The site on this NIPSNAP domain-containing protein from Sordariomycetes posed a mixed chemical problem. An antibody had to cover a largely helical patch of alanine, methionine and phenylalanine while accommodating the acidic and basic side chains around it. All structures described here were computed, and every gain or loss in binding is likewise an estimate rather than a measurement.

Target sequence: MKISFAFLFALPATLARQQPPTELRSYTLATVNATNQYVQIWKKHIESLKQFNITTRAVWTPEGNDKQVMALVQYAIGDDPADVGAAYMASEAFTNDMVGFNFSNFESVVSTVLDPTSFSPVL

Starting antibody Fv: VH: QVQLVQSGAEVKKPGASVKVSCKASGYKQLLLWSHWVRQAPGQGLEWMGYIILFQDEAKYAQNFQDRVTMTRDTSISTAYMELSRLRSDDTAVYYCARRGGWIRDDPNMYWGQGTTVTVSS VL: DIVMSQSPSSLSASVGDRVTITCKSSQSRLYTLNGKNLLAWYQQKPGKSPKLLIYWGSNRASGVPDRFSGSGSGTDFTLTISSLQPEDFATYYCQQAGLIMTFGQGTKLEIK

Here is the predicted structure of the unmutated complex.
């Protein structure tokens, strides 16, 4: 069934999600050392996220900013990123990944959930 | 030893707001989920919502959605719950409860002592 | 949203009695990724904060006497106190232990 662009505003959000939801997460850390720690933690997150059917597409440190980590993650079709993300952060796997990390080092955590366009390349 | 200490009792008039604080001491960096639960006199426990302290991200129970705001300070040691447009049936003891994440191997759910909020004319 | 229903709402019992409290969830509490039931039991005494007794349907929290046991799976759960002690007279709540906390309405256990 083809759904016109105007009709998409009339559908429930779950019906409009026929492609895997994608989330860009941006972390600003208090220090360079905390940033380096968090980069190493993301090696663990890549594996632990798989338990929740969350695929990591990329983890970056932006050029010119030594206190920022960015990650692009992709959820399974039909999953709600907010609910699944919260379940992950409540998990033993996430807790184990974060051992030894001082959470006061997070100055900001910004999340943008992105719906891929129909023409977007598959990541 | 981890302790959660809540702000003191409040007496409010209908239509006002109340802001309850909950401060963790001890292993506060491990208690990253702050739940709020209330209990009216002679009634059961009613979940109001949670905040994920390090992300400043909250989820509210549906019947509180338009009146409750949960926040935290930048150190994540203190969580806040604010309830607006108070009514007499909001008279209750308000609890904070914190969890570090995984409940299976260490049921590290900690409860504050409760904050009595009385709403009366 | 998940609804938790407890039975009975209250009961009277004597020291030494065996009591059983039931809890029904409107949706299965079995978390398929780890095979655990996301269901907890709490005890609350007047003027006190709730105290965790049982997590994951059947696991006793640290320091909880072995006369407390939890059983059941999926949607139907039971708390059993095998031989009541004087300190067990309290209100008991089941709670779905997922991302949100949904409580049953409580069961008040009174001394006969």
């Amino acid at each position: 069934m083809k759904i016109s662009f105007a009709f998409l505003f009339a559908l429930p959000a779950t019906l409009a999600r026929q492609q895997p939801p994608t989330e860009l997460r941006s972390y600003t850390l208090a220090t360079v050392n905390a940033t380096n720690q968090y980069v190493q933690i993301w090696k663990k997150h890549i594996e632990s996220l798989k338990q929740f059917n969350i695929t990591t597409r990329a983890v970056w440190t932006p050029e010119g900013n030594d206190k920022q980590v960015m990650a692009l993650v992709q959820y399974a079709i039909g999953d709600d990123p907010a609910d699944v993300g919260a379940a992950y952060m409540a998990s033993e796997a996430f807790t184990n990944d974060m051992v030894g990390f001082n959470f006061s080092n997070f100055e900001s955590v910004v999340s943008t959930v992105l719906d891929p366009t129909s023409f977007s390349p598959v990541l | 030893q981890v302790q959660l200490v809540q702000s003191g009792a409040e007496v409010k008039k209908p239509g006002a707001s109340v802001k309850v604080s909950c401060k963790a001491s001890g292993y506060k960096q491990l208690l990253l989920w702050s739940h709020w639960v209330r209990q009216a006199p002679g009634q059961g426990l009613e979940w109001m919502g949670y905040i994920i302290l390090f992300q400043d991200e909250a989820k509210y129970a549906q019947n509180f959605q338009d009146r409750v705001t949960m926040t935290r300070d930048t150190s994540i040691s203190t969580a806040y719950m604010e309830l607006s447009r108070l009514r007499s049936d909001d008279t209750a003891v308000y609890y904070c409860a914190r969890r570090g994440g995984w409940i299976r191997d260490d049921p590290n759910m900690y409860w504050g002592q409760g904050t009595t909020v009385t709403v009366s004319s | 949203d998940i609804v938790m229903s407890q039975s009975p709402s209250s009961l009277s019992a004597s020291v030494g009695d065996r009591v059983t409290i039931t809890c029904k969830s409107s949706q299965s509490r079995l978390y398929t990724l780890n095979g655990k039931n996301l269901l907890a039991w709490y005890q609350q005494k007047p003027g006190k904060s709730p105290k965790l007794l049982i997590y994951w349907g059947s696991n006793r929290a640290s320091g909880v006497p072995d006369r407390f046991s939890g059983s059941g799976s999926g949607t139907d759960f039971t708390l059993t106190i095998s031989s009541l002690q004087p300190e067990d007279f309290a209100t008991y709540y089941c709670q779905q232990a997922g991302l949100i906390m949904t409580f049953g309405q409580g069961t008040k256990l009174e001394i006969k």

Residues are numbered sequentially along each chain, not by an antibody scheme. In the starting model, heavy-chain Trp33 lay across target Ala86, Met89 and Ala90, and heavy-chain Phe54 sat among target Met89, Phe94, Phe103 and Phe106. Salt bridges joined heavy-chain Lys59 to target Asp83 and heavy-chain Arg104 to target Glu92. Each mutant was compared with the reference, the best design up to that point, beginning with this Fv.

Heavy-chain Trp102→Asn + Arg104→Ser, both in CDR-H3, decreased predicted affinity. The tryptophan had rested against target Ser91 and Glu92, and the arginine had paired with that same glutamate. The mutant could not be placed reliably on the target, so its contacts were unknown, but losing a broad ring and a complementary charge may have loosened the loop's hold. The starting design remained the reference.

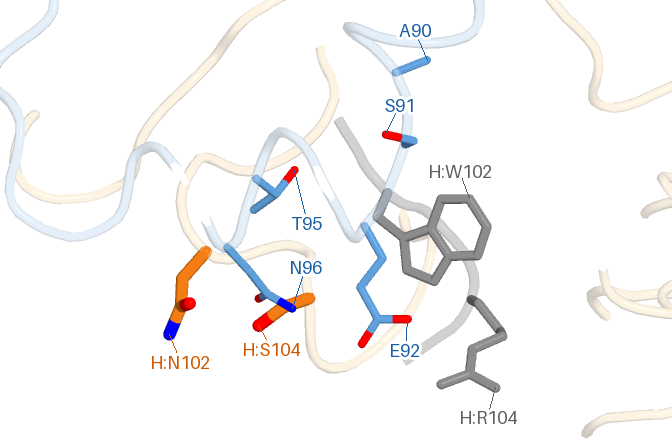
Heavy-chain Trp102→Asn + Arg104→Ser laid onto the reference pose, with old side chains gray, new ones orange, and target Ala90, Ser91, Glu92, Thr95 and Asn96 blue. Throughout, dashed lines are the polar contacts of just the one model drawn; only those that persist from model to model count as bonds in the text.

With heavy-chain Trp102→Asn alone, predicted affinity also fell. Again no dependable bound arrangement emerged, although heavy-chain Arg104 was still present. In this background, the small amide apparently could not stand in for the indole against target Ser91 and Glu92, and the replacement was dropped.

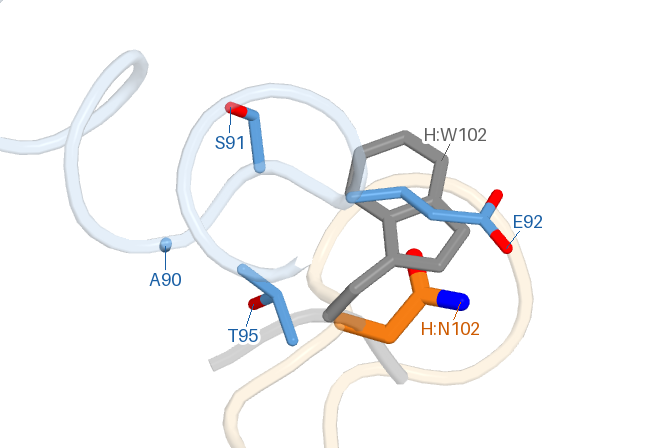
Heavy-chain Trp102→Asn beside target Ala90, Ser91, Glu92 and Thr95.

Heavy-chain Gln55→Val + light-chain Arg29→Leu was predicted to boost binding greatly. In CDR-H2, the glutamine had hydrogen-bonded to target Arg25 while touching target Met89 and Val109. Valine gave up the hydrogen bond but kept both nonpolar contacts, and heavy-chain Ile52 came against target Ala86. A compact, branched side chain plausibly suited these greasy neighbours better than a flexible amide. Light-chain position 29, in CDR-L1, had no persistent target contact before or after, though an indirect contribution could not be excluded. Both replacements entered the reference.

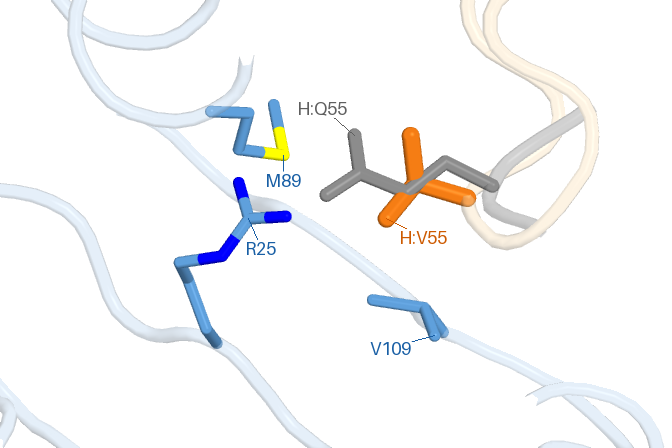
Heavy-chain Gln55→Val with target Arg25, Met89 and Val109.

For heavy-chain Phe54→Ser + light-chain Leu99→Asp, predicted affinity fell sharply. The CDR-H2 phenylalanine had occupied the target's methionine and phenylalanine cluster, and the CDR-L3 leucine had covered target Ala86 and Ala87. No trustworthy pose was found for the mutant. Serine would leave the cluster largely uncovered, while aspartate would bring a charge against methyl groups that cannot replace its surrounding water. Either could have caused the loss, and neither was kept.

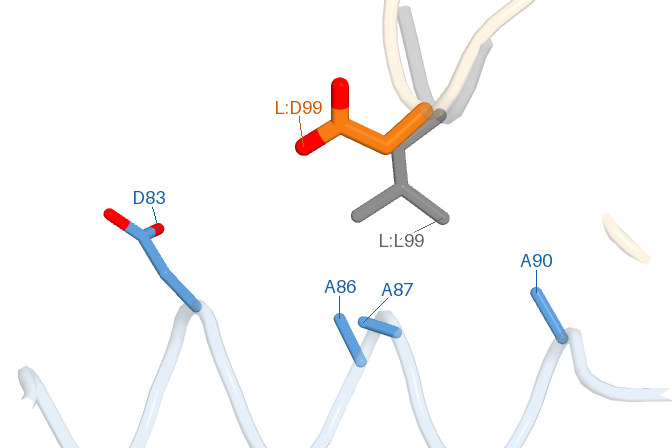
Light-chain Leu99→Asp laid onto the reference pose near target Asp83, Ala86, Ala87 and Ala90.

Heavy-chain Tyr50→Pro + Arg99→Gly produced a large decrease in predicted affinity. The tyrosine in CDR-H2 had only grazed target Ala86, as had the arginine in CDR-H3 at target Ala90, and the mutant's placement was uncertain. Such faint contacts did not explain so large an effect. Because proline restricts the backbone and glycine frees it, altered loop shapes were a possible cause. The reference stood.

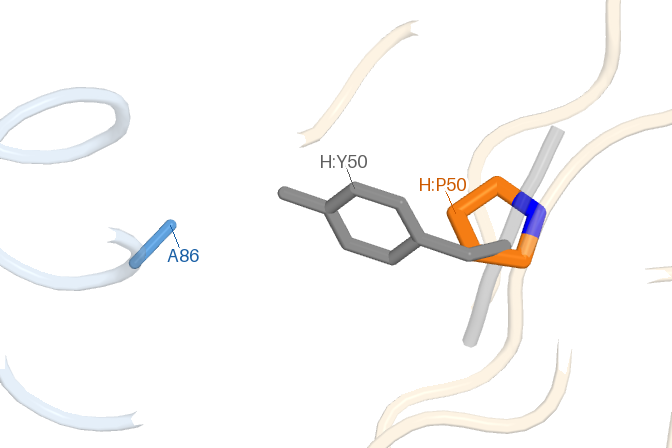
Heavy-chain Tyr50→Pro next to target Ala86.

With heavy-chain Val55→Thr + Arg104→Ser, predicted affinity rose. Threonine, similar in shape to valine but bearing a hydroxyl, preserved the packing against target Met89 and Val109. The arginine had already lost its steady salt bridge in the reference, and serine made no lasting contact either. Elsewhere, heavy-chain Trp102 gained a backbone-to-backbone hydrogen bond with target Ala90 and heavy-chain Ile103 met target Ser91, while heavy-chain Ile52 left target Ala86. CDR-H3 may have settled more favorably, but the two replacements could not be credited separately. This mutant became the reference.

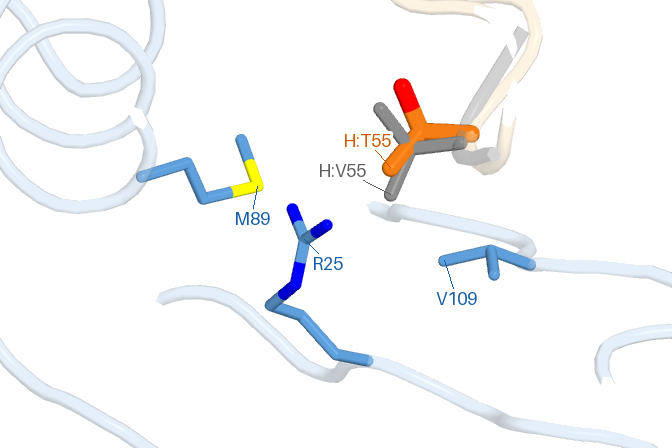
Heavy-chain Val55→Thr among target Arg25, Met89 and Val109.

Heavy-chain Gln29→His + Thr55→Arg was predicted to diminish binding. In CDR-H1, histidine lost the glutamine's glancing contacts with target Phe101, Asn102 and Phe103. The arginine still reached target Met89 and Val109 and formed a salt bridge with target Glu23, but it also approached the positive target Arg25. The pose shifted, breaking a salt bridge from heavy-chain Glu57 to target Arg25, the contact of heavy-chain Ile76 with target Phe103, and the backbone bond to target Ala90. The new ion pair seemingly did not repay these costs, and the mutant was set aside.

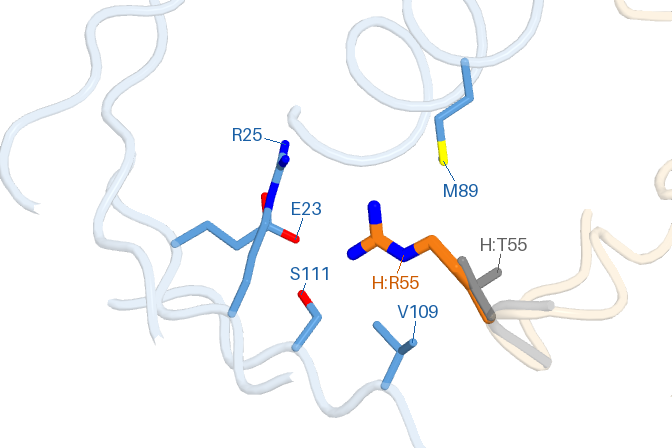
Heavy-chain Thr55→Arg with target Glu23, Arg25, Met89, Val109 and Ser111.

After heavy-chain Leu32→Ile + Tyr50→Phe, predicted affinity decreased steeply. The CDR-H1 isoleucine touched target Phe103 as leucine had, whereas phenylalanine lacked the tyrosine's marginal contact with target Ala86. The antibody moved, separating heavy-chain Thr55 from target Met89 and heavy-chain Ile76 from target Phe103, and losing the backbone bond to target Ala90. Moving a branch point and removing a hydroxyl looked conservative, yet one or both may have disturbed how the loops were seated. Neither was carried forward.

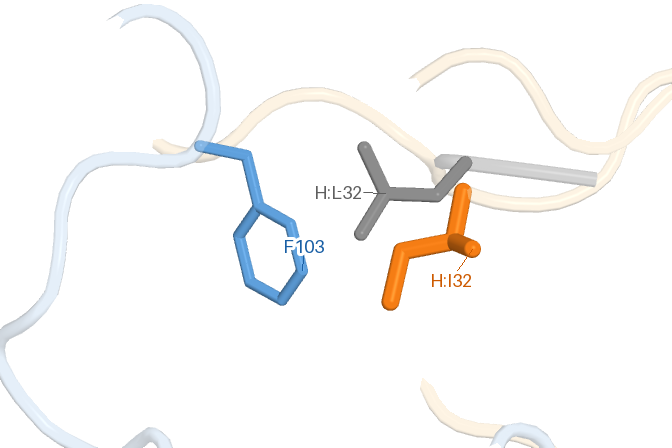
Heavy-chain Leu32→Ile beside target Phe103.

Heavy-chain Trp33→Leu on its own caused a large fall in predicted affinity. The CDR-H1 indole had spanned target Ala86, Met89 and Ala90 on one face of a helix, and with leucine the complex could not be modelled confidently. Alanines leave a shallow surface that suits a wide, flat ring, and leucine was probably too small to cover it. The tryptophan stayed.

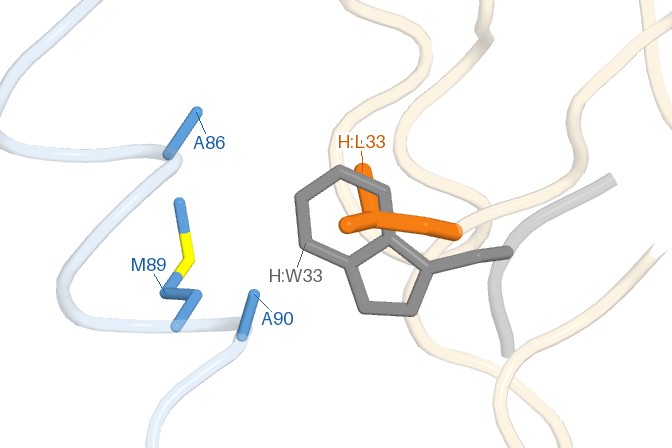
Heavy-chain Trp33→Leu facing target Ala86, Met89 and Ala90.

Heavy-chain Trp102→Asn, made on the current reference, increased predicted affinity. Here the tryptophan had lain against target Ala90 and hydrogen-bonded to its backbone. In a shifted pose, asparagine instead bonded to the backbone of target Glu92 and contacted that residue and target Thr95. Heavy-chain Ile103 moved from target Ser91 to Ala90, taking over both the packing and the backbone pairing. The same replacement had been unfavorable in the starting design, even alongside heavy-chain Ser104, so its benefit appeared to depend on the intervening changes at heavy-chain position 55, light-chain position 29 or both. It joined the reference.

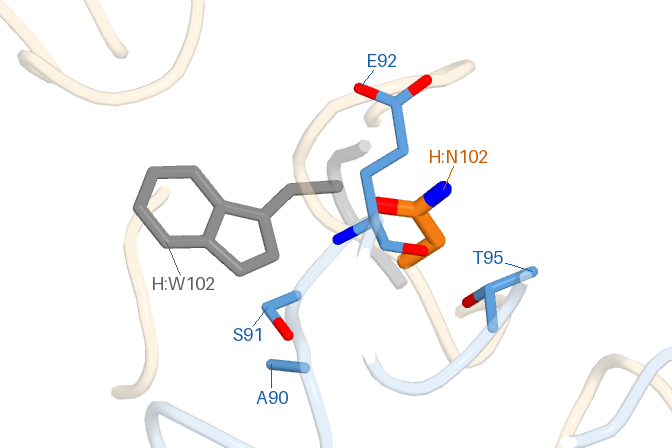
Heavy-chain Trp102→Asn with target Ala90, Ser91, Glu92 and Thr95.

Heavy-chain Trp33→Phe + Thr55→Tyr was predicted to diminish binding severely. Phenylalanine touched the same helical residues as tryptophan, and tyrosine added a hydrogen bond to target Arg25 while retaining target Met89 and Val109. However, the pose changed and heavy-chain Glu57 lost its salt bridge. Heavy-chain Asn102 also traded its bond to the target Glu92 backbone for one to target Thr95. The smaller ring at the first site or the extra bulk at the second could have been responsible, and the reference was unchanged.

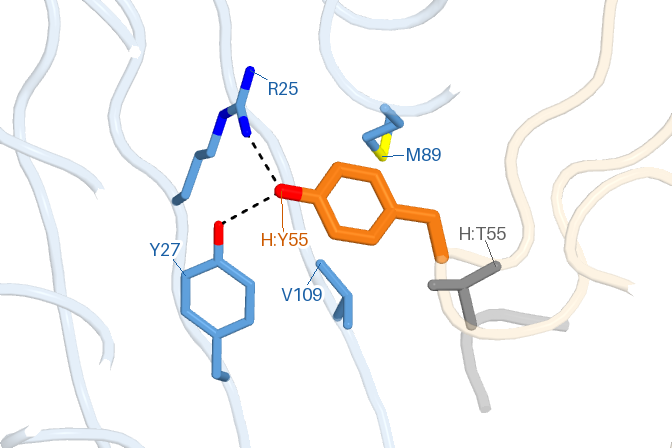
Heavy-chain Thr55→Tyr near target Arg25, Tyr27, Met89 and Val109.

With heavy-chain Trp33→Phe + Thr55→Asp, predicted affinity again fell far. Both new side chains kept their predecessors' packing partners, and aspartate formed a salt bridge with target Arg25. Yet heavy-chain Glu57 lost its own bridge to that arginine, and in the altered pose heavy-chain Phe54 left target Phe94 and touched target Tyr27. The phenylalanine shared with the previous mutant was a reasonable suspect, but it was never tested alone. This pair was also discarded.

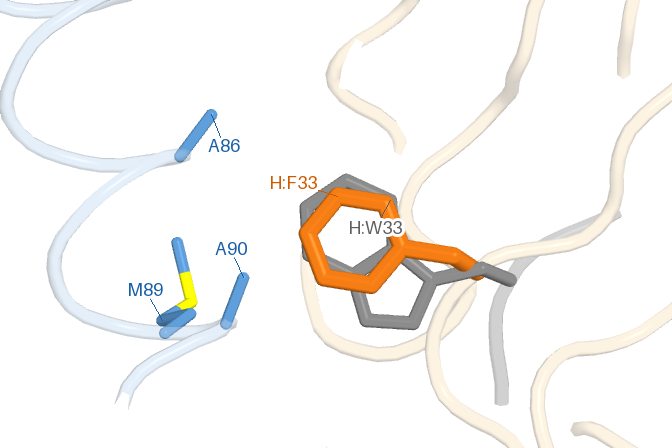
Heavy-chain Trp33→Phe over target Ala86, Met89 and Ala90.

Heavy-chain Lys59→Glu + Asn102→Ser decreased predicted affinity by a wide margin. The charge reversal in CDR-H2 turned the salt bridge with target Asp83 into a meeting of negative charges. Serine touched target Ser91 but lacked the asparagine's hydrogen bond and its contacts with target Glu92 and Thr95, and heavy-chain Asp105 now lay close to target Glu92. Repulsion and lost hydrogen bonding probably both mattered. Neither replacement was retained.

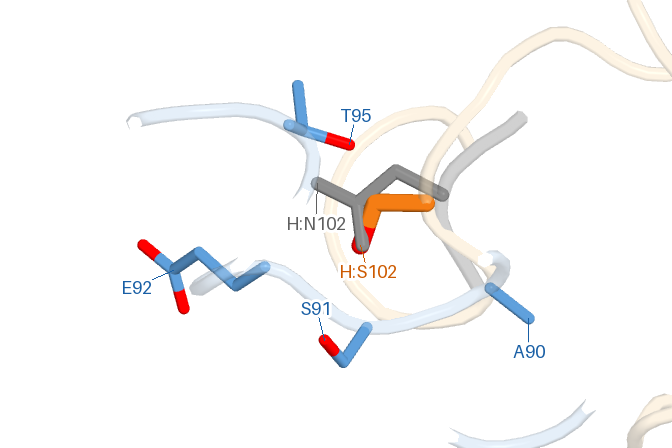
Heavy-chain Asn102→Ser alongside target Ala90, Ser91, Glu92 and Thr95.

For heavy-chain Phe54→Tyr + Gly101→Glu, predicted affinity fell. Tyrosine kept the phenylalanine's hydrophobic partners. The CDR-H3 glycine had skimmed target Met89, Ala90, Ser91 and Thr95, whereas glutamate pressed against the last of these. As the pose adjusted, heavy-chain Thr55 lost target Met89, and heavy-chain Asn102 switched its hydrogen bond from the target Glu92 backbone to target Thr95. A hydroxyl in a nonpolar cluster, or a new side chain crowding the loop, might explain the decline. The reference was kept.

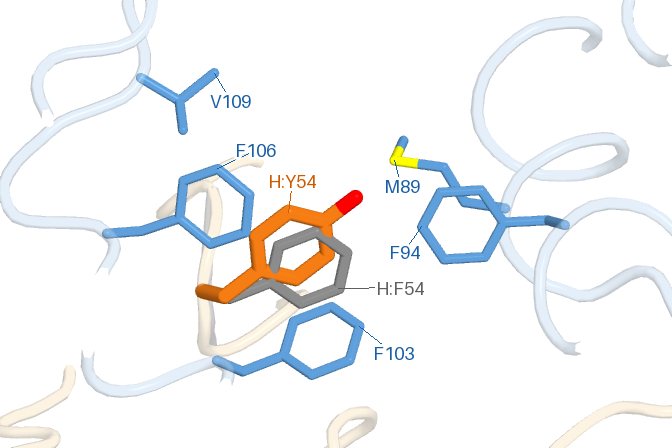
Heavy-chain Phe54→Tyr amid target Met89, Phe94, Phe103, Phe106 and Val109.

The best design overall differed from the start by heavy-chain Gln55→Thr + Trp102→Asn + Arg104→Ser and light-chain Arg29→Leu. Its predicted affinity was far higher than that of the starting Fv, and its interface was modelled with confidence.

Final sequence: VH: QVQLVQSGAEVKKPGASVKVSCKASGYKQLLLWSHWVRQAPGQGLEWMGYIILFTDEAKYAQNFQDRVTMTRDTSISTAYMELSRLRSDDTAVYYCARRGGNISDDPNMYWGQGTTVTVSS VL: DIVMSQSPSSLSASVGDRVTITCKSSQSLLYTLNGKNLLAWYQQKPGKSPKLLIYWGSNRASGVPDRFSGSGSGTDFTLTISSLQPEDFATYYCQQAGLIMTFGQGTKLEIK

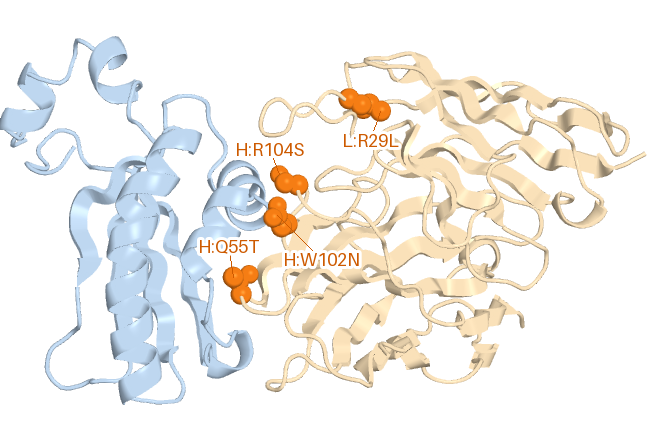
The whole final complex, with the target pale blue, the antibody pale orange and the side chains that differ from the start as orange spheres.

The predictions favored a nonpolar core: tryptophan at heavy-chain 33 across target Ala86, Met89 and Ala90, phenylalanine at heavy-chain 54 in the aromatic cluster, and leucines at heavy-chain 32 and light-chain 99. Beside it they favored a small, branched, uncharged residue at heavy-chain 55, with complementary charges at the rim, where heavy-chain Lys59 met target Asp83 and heavy-chain Glu57 met target Arg25. Asparagine at heavy-chain 102, bonded to the target backbone, was preferred only once the other retained replacements were present. Heavy-chain positions 33 and 102 were the only ones tested singly, so the other preferences were less certain. The models argued against shrinking the core aromatics, adding polarity to the hydrophobic patch, placing an acid opposite target Asp83, putting bulk or charge at heavy-chain 55, and disturbing possible loop supports such as heavy-chain Tyr50.